# Nanobody design against a clostridial Stage 0 sporulation protein A homolog

The target was the Stage 0 sporulation protein A homolog from Clostridia, possibly a single domain of it.

Target sequence: MRIALCSYSQKEKETALLMRLGKVDRFDNGVFCVYAMQRDGPYDAVVVMEDGARGMNFCMSIRGYSKDVPLLWISDQAEFEPQSRRMQADTFLVKPVTEYQLREAVSQLLQKTTRRNEPREEDE

Starting nanobody (VHH), numbered sequentially along the chain: EVQLVESGGGVVQPGGSLRLSCAASGFTVSSYHMYWYRQAAGIERELIAAIFRDGIIFYVDSVKGRFTISRDNSENTMYLQMNSLRAEDTGLYYCARHNKPDDSPRYLSEEYVSWGQGTLVTVSS

All structures here were predicted, and every binding verdict was computed from them rather than measured.

## I56->F and Y112->Q

Binder I56 in CDR2 lay against target Y35, while Y112 in CDR3 had no consistent partner. The short version for I56->F with Y112->Q: better predicted binding than the starting design.

F56 reached target V34 and Q38 as well as Y35, and binder F58 picked up target S61. Q112 still made no lasting contact, so the larger side chain at 56 was the more plausible cause, though neither change was tested alone. This candidate became the reference, the design that subsequent changes were built on and compared with.

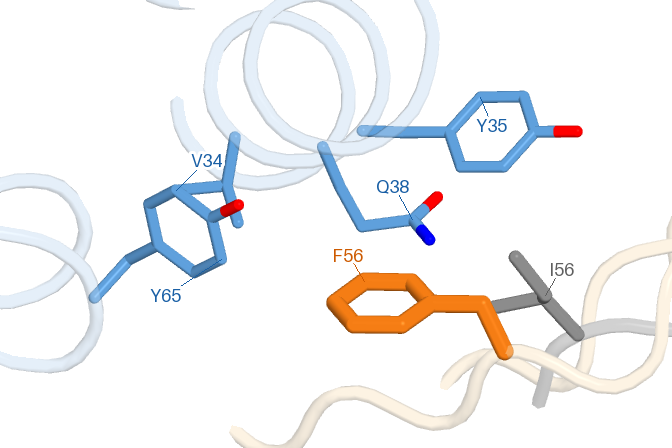
I56->F beside target V34, Y35, Q38 and Y65, with the old side chain in gray, the new one in orange and target residues in blue. Only one of the repeated predictions is pictured each time, with dashes for its possible hydrogen bonds; the text counts only contacts that most of the models share.

## Y35->V and F58->P

The binder's own Y35, in CDR1, touched target F32, and F58 in CDR2 met target V31, V34 and S61. With Y35->V and F58->P, the predicted association seemed to deteriorate sharply.

The candidate could not be placed reliably on the target and was dropped. Proline may have distorted the backbone at 58, but its effect could not be separated from that of the valine.

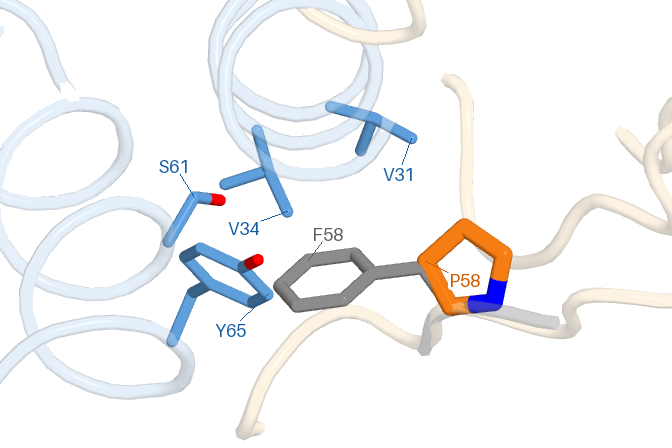
F58->P laid onto the earlier design's pose, with target V31, V34, S61 and Y65.

## F52->S

Binder F52 in CDR2 rested against V31 and Y35 on a target helix. The prediction was that, should F52->S be made, recognition of the target would deteriorate severely.

No dependable binding mode emerged, and F52 stayed. A small, polar serine probably could not cover the hydrophobic surface that the ring had buried.

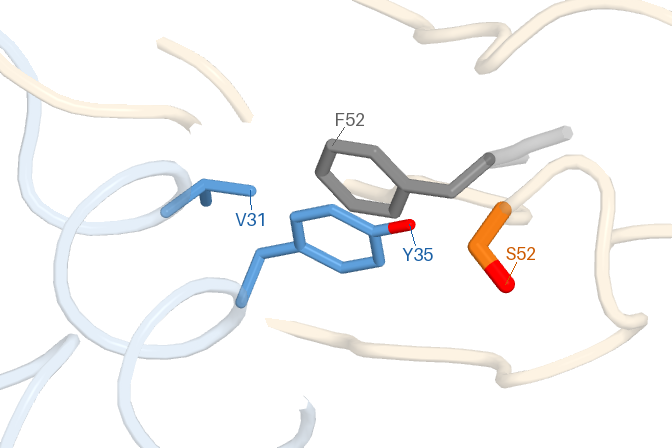
F52->S with target V31 and Y35.

## H33->L and R106->M

Binder H33 in CDR1 contacted target Y35. R106 in CDR3 lay along target D25 and F27, forming a salt bridge with D25 and a backbone-to-backbone hydrogen bond with D28. Compared with the reference, the binder carrying H33->L and R106->M showed a large loss of predicted affinity.

The complex was too uncertain to interpret, and neither change was kept. Uncharged methionine cannot form a salt bridge, which was one likely cost, although losing the histidine may also have mattered.

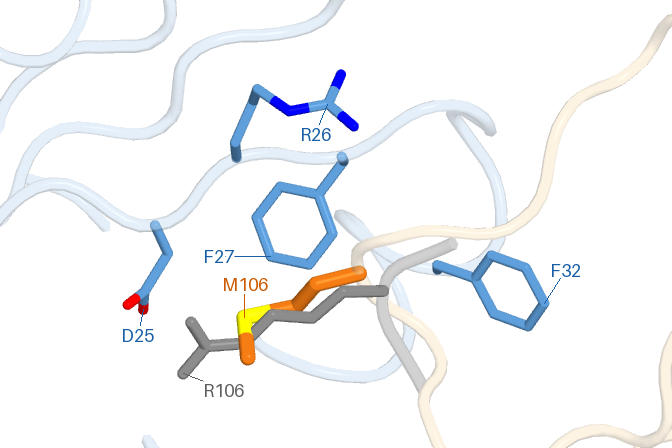
R106->M with target D25, R26, F27 and F32.

## Y35->L and P105->G

Binder Y35 touched target F32, and P105 in CDR3 sat against target F32 and Y35. The predicted call on Y35->L with P105->G: essentially no effect on binding.

L35 had no regular partner, and G105 only grazed target F32. However, binder H33 now reached F32, and binder D103 touched and hydrogen-bonded to target Y35. These gains may have offset the losses. The reference was retained.

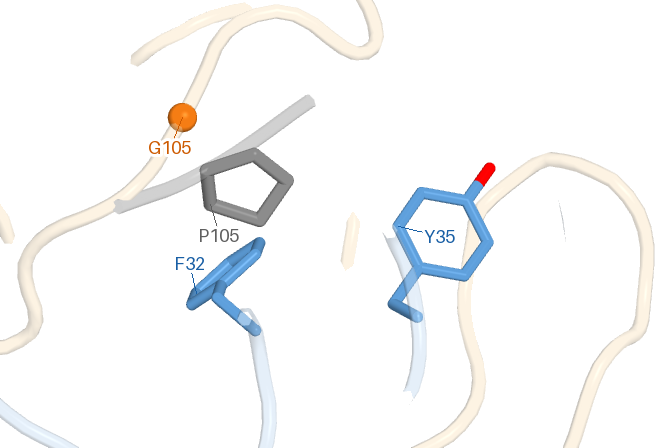
P105->G with target F32 and Y35.

## F56->W

Binder F56 covered target V34, Y35 and Q38. In the prediction, the F56->W variant seemed to bind about as strongly as the reference.

Tryptophan met the same residues, while binder F58 lost its contact with target S61. The site apparently had room for a larger ring but offered it nothing extra, and F56 remained.

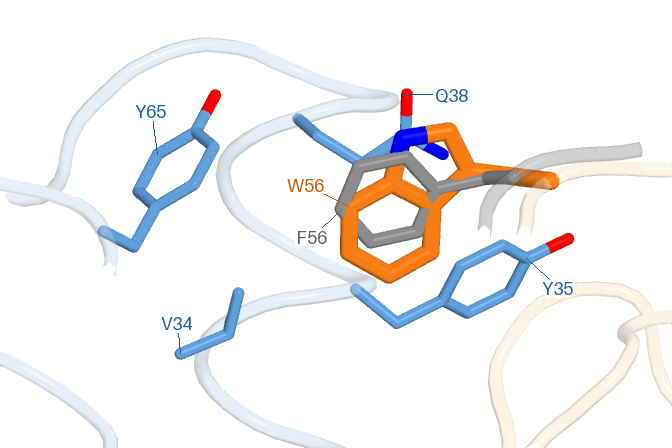
F56->W with target V34, Y35, Q38 and Y65.

## F56->R and F58->N

Between them, binder F56 and F58 spanned target V31, V34, Y35, Q38 and S61. The short version for F56->R with F58->N: likely no change in computed binding.

R56 kept target Y35 and Q38, while N58 touched V31 and hydrogen-bonded to Q38. The backbone hydrogen bond between binder D103 and target R39 disappeared. Arginine's long side chain and flat tip may have stood in for a ring, helped by the new polar contact. The reference stood.

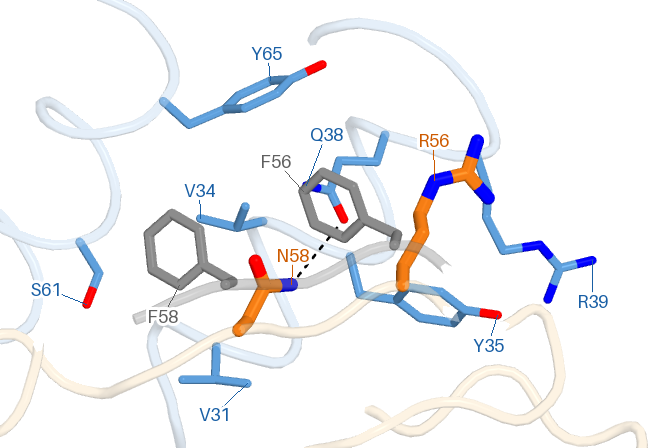
F58->N and F56->R with target V31, V34, Y35, Q38, R39, S61 and Y65.

## F52->W and L108->H

Binder F52 contacted target V31 and Y35, and L108 in CDR3 made a backbone hydrogen bond to target D28. With F52->W and L108->H, the modelled association appeared to deteriorate greatly.

There was no trustworthy placement, and the candidate was set aside. Tryptophan may have been too bulky at 52, though a contribution from the histidine could not be excluded.

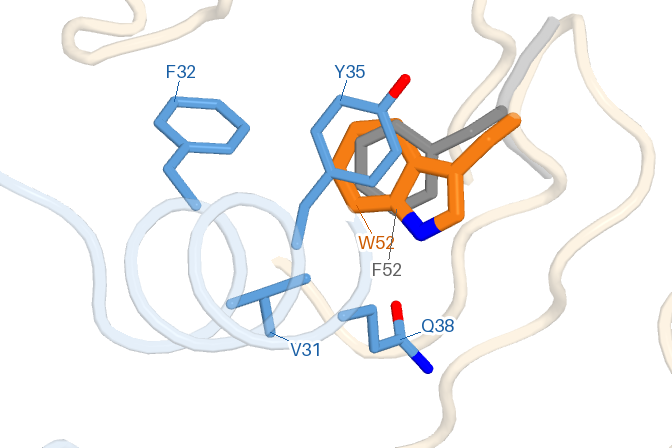
F52->W with target V31, F32, Y35 and Q38.

## F52->V

This change put a small, branched hydrophobic residue where binder F52 met target V31 and Y35. Were F52->V made, recognition of the target was expected to deteriorate steeply.

The prediction settled on no clear arrangement, and phenylalanine was kept. Taken with the serine result, this suggested that the position needed the ring's reach and flat shape as well as its hydrophobicity.

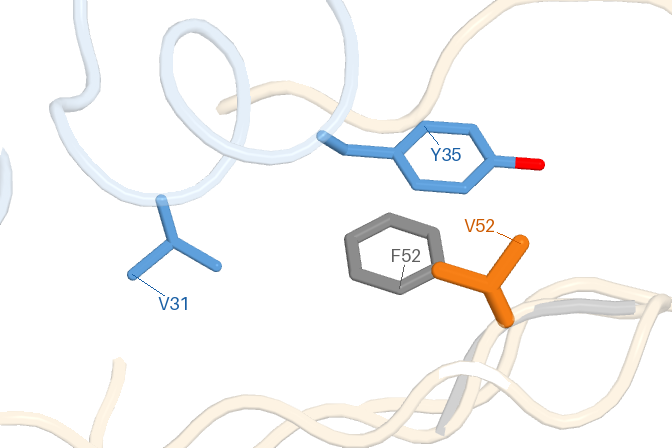
F52->V laid onto the earlier design's pose, with target V31 and Y35.

## A50->F and S109->Y

Binder A50 in CDR2 just brushed target V31. S109 in CDR3 hydrogen-bonded to target D28 through both backbone and side chain. Relative to the reference, the binder carrying A50->F and S109->Y showed a major loss of computed affinity.

Without a credible complex, contacts could not explain the result. Either new ring might have crowded the interface where a small residue had fitted. Both changes were discarded.

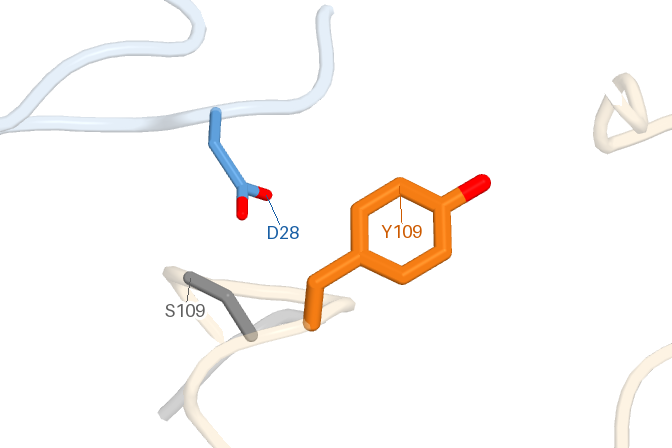
S109->Y with target D28.

## F58->W

Binder F58 lay against target V31, V34 and S61. When F58->W was examined, the predicted call was that it did little or nothing to binding.

W58 retained only target V31, which suggested that the contacts with V34 and S61 contributed little. The change was not carried forward.

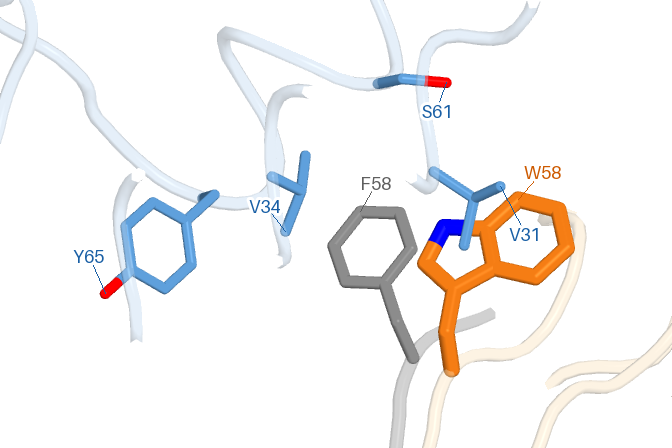
F58->W with target V31, V34, S61 and Y65.

## S109->H

Binder S109 was hydrogen-bonded to D28 in a target loop. The S109->H variant seemed, as modelled, to bind about as strongly as the reference.

Histidine made only glancing contact with D28, so the serine's hydrogen bonds looked dispensable. Tolerance of a ring here also hinted, without proving it, that A50->F had been the costlier half of the earlier pair. The reference was unchanged.

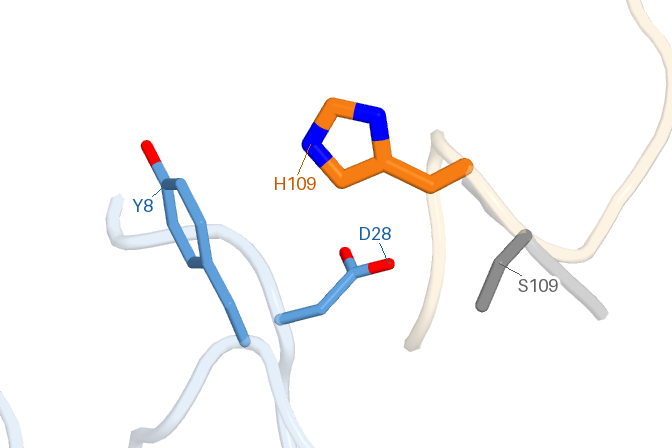
S109->H with target Y8 and D28.

## F56->N and F58->Y

Binder F56 touched target V34, Y35 and Q38, and F58 touched target V31, V34 and S61. The short version for F56->N with F58->Y: much worse predicted binding.

N56 reached only target Y35, while Y58 kept V31 and V34. Since position 58 had accepted tryptophan, the short, polar asparagine at 56 was the likelier problem, covering less of the helix than a ring or arginine. Neither change was isolated, and neither was kept.

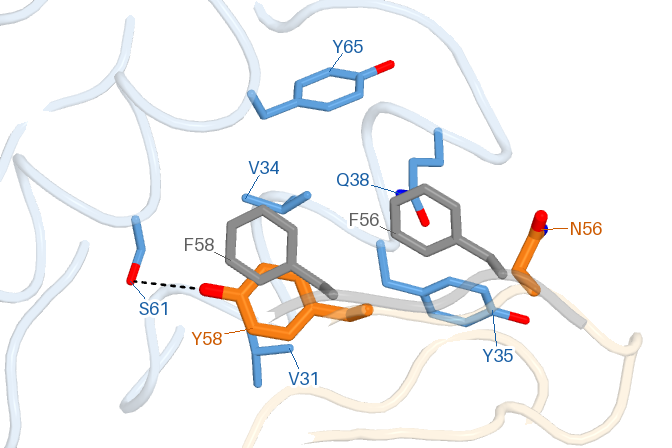
F58->Y and F56->N with target V31, V34, Y35, Q38, S61 and Y65.

## Y35->E and F52->L

Binder Y35 and F52 together covered target V31, F32 and Y35. Should Y35->E and F52->L be made, the prediction ran, recognition would deteriorate drastically.

No convincing bound structure resulted, and the reference stayed. Leucine may have been a poor match for the ring's shape, and glutamate would have put a charge beside hydrophobic target F32. Either could have been responsible.

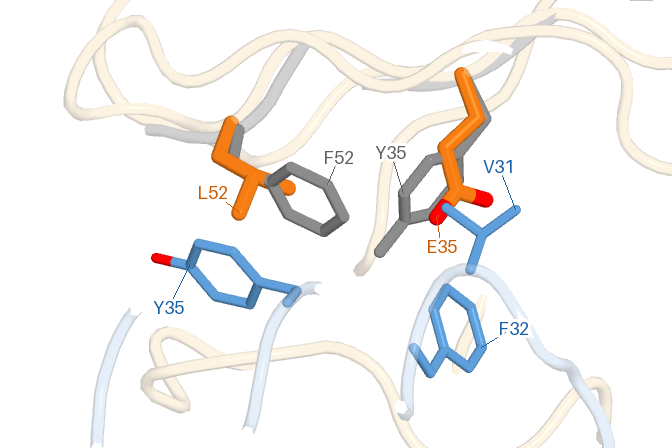
F52->L and Y35->E laid onto the earlier design's pose, with target V31, F32 and Y35.

## S109->P

Binder S109 offered its backbone and hydroxyl to target D28. Against the reference, the binder carrying S109->P showed no real change in predicted affinity.

Proline, which has neither a hydroxyl nor an amide hydrogen, made no persistent contact. Binder Y107 also lost its hydrogen bond to the backbone of target R26. These polar contacts appeared to matter little, and the reference kept its serine.

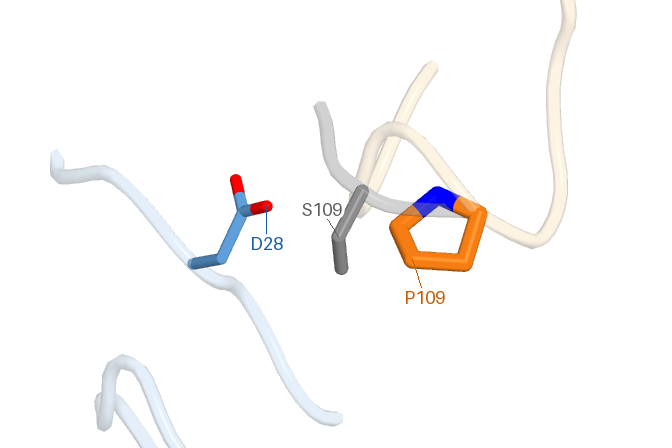
S109->P with target D28.

## F58->D

This change put a short, acidic side chain where binder F58 touched target V31, V34 and S61. The predicted call on F58->D: enhanced binding.

D58 contacted only target V31, and the hydrogen bond from binder Y107 to the target R26 backbone was lost. The contacts did not explain the gain, though they indicated that a ring was unnecessary at 58. This candidate became the reference.

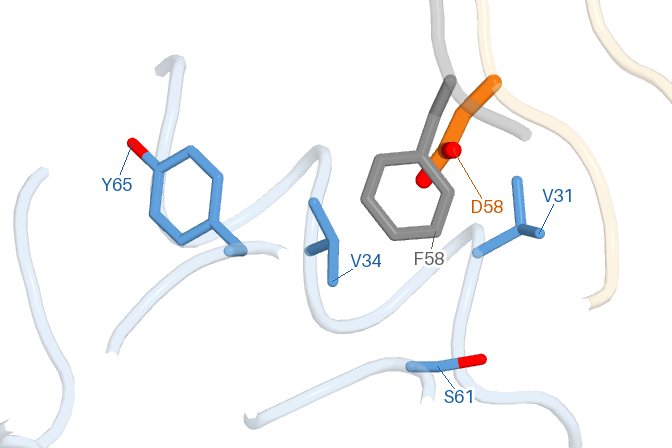
F58->D with target V31, V34, S61 and Y65.

## D54->N and L108->M

Binder D54 in CDR2 touched and hydrogen-bonded to target Y35, while L108 had its backbone hydrogen bond to target D28. The variant with D54->N and L108->M was predicted to bind more strongly than the reference.

N54 hydrogen-bonded to target Q38 instead, and M108 preserved the backbone bond. A neutral amide, able to both donate and accept hydrogen bonds, may have suited this spot better than a carboxylate, but the credit could not be assigned to either change. Both entered the reference.

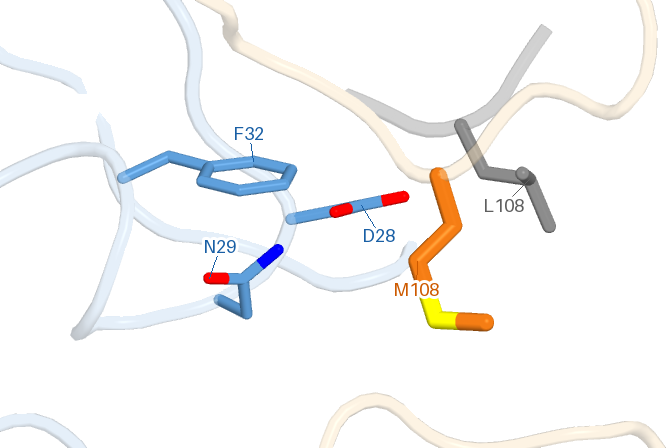
L108->M with target D28, N29 and F32.

## P105->Y

Binder P105 nestled against the rings of target F32 and Y35. The short version for P105->Y: binding was predicted to be far weaker than that of the reference.

Tyrosine reached target F27, Y35 and A36 and hydrogen-bonded to D40, but gave up F32. Accommodating its bulk may have strained CDR3 by more than the new contacts repaid, a cost glycine would not have incurred. Proline was retained.

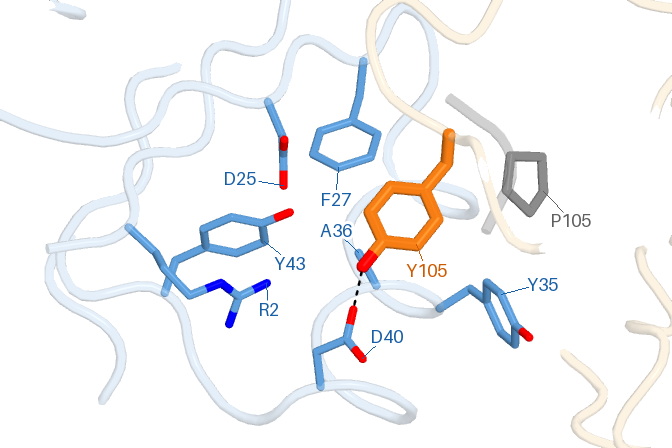
P105->Y with target R2, D25, F27, Y35, A36, D40 and Y43.

## The design with D54->N, I56->F, F58->D, L108->M and Y112->Q

The best design overall combined these changes. Its predicted binding was far better than that of the starting nanobody, and its interface was modelled with confidence.

Final sequence: EVQLVESGGGVVQPGGSLRLSCAASGFTVSSYHMYWYRQAAGIERELIAAIFRNGFIDYVDSVKGRFTISRDNSENTMYLQMNSLRAEDTGLYYCARHNKPDDSPRYMSEEQVSWGQGTLVTVSS

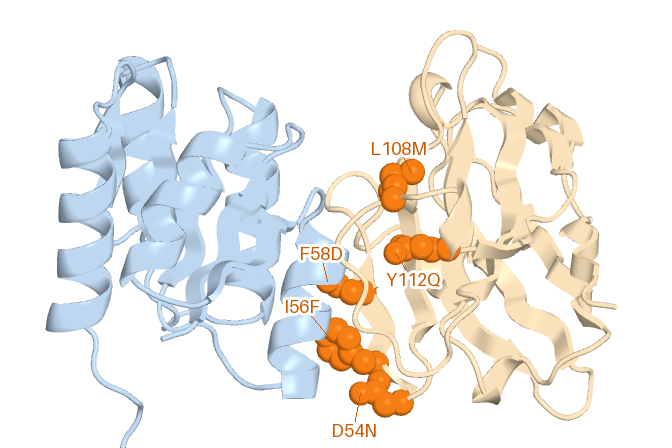
The whole final complex, with the target in pale blue, the binder in pale orange and the side chains that differ from the start as orange spheres.

The predictions favored a binder that covered the helical patch of target V31, F32, V34, Y35 and Q38. Binder position 52 appeared to need phenylalanine, since every candidate replacing it fared far worse. Position 56 suited a large side chain, either phenylalanine or tryptophan, with arginine tolerated alongside N58. Aspartate did best at 58, and N54 with M108 was favored as a pair.

In CDR3, the favored design kept compact P105 against target F32 and Y35, the salt bridge from R106 to target D25, and backbone hydrogen bonds to target D28 and R39. Position 109 was forgiving, accepting histidine or proline.

The clearest binder changes to avoid were serine or valine at 52 and tyrosine at 105. On the less certain evidence of paired changes, the predictions also argued against a ring at 50, asparagine at 56, proline at 58 and removing the charge at 106.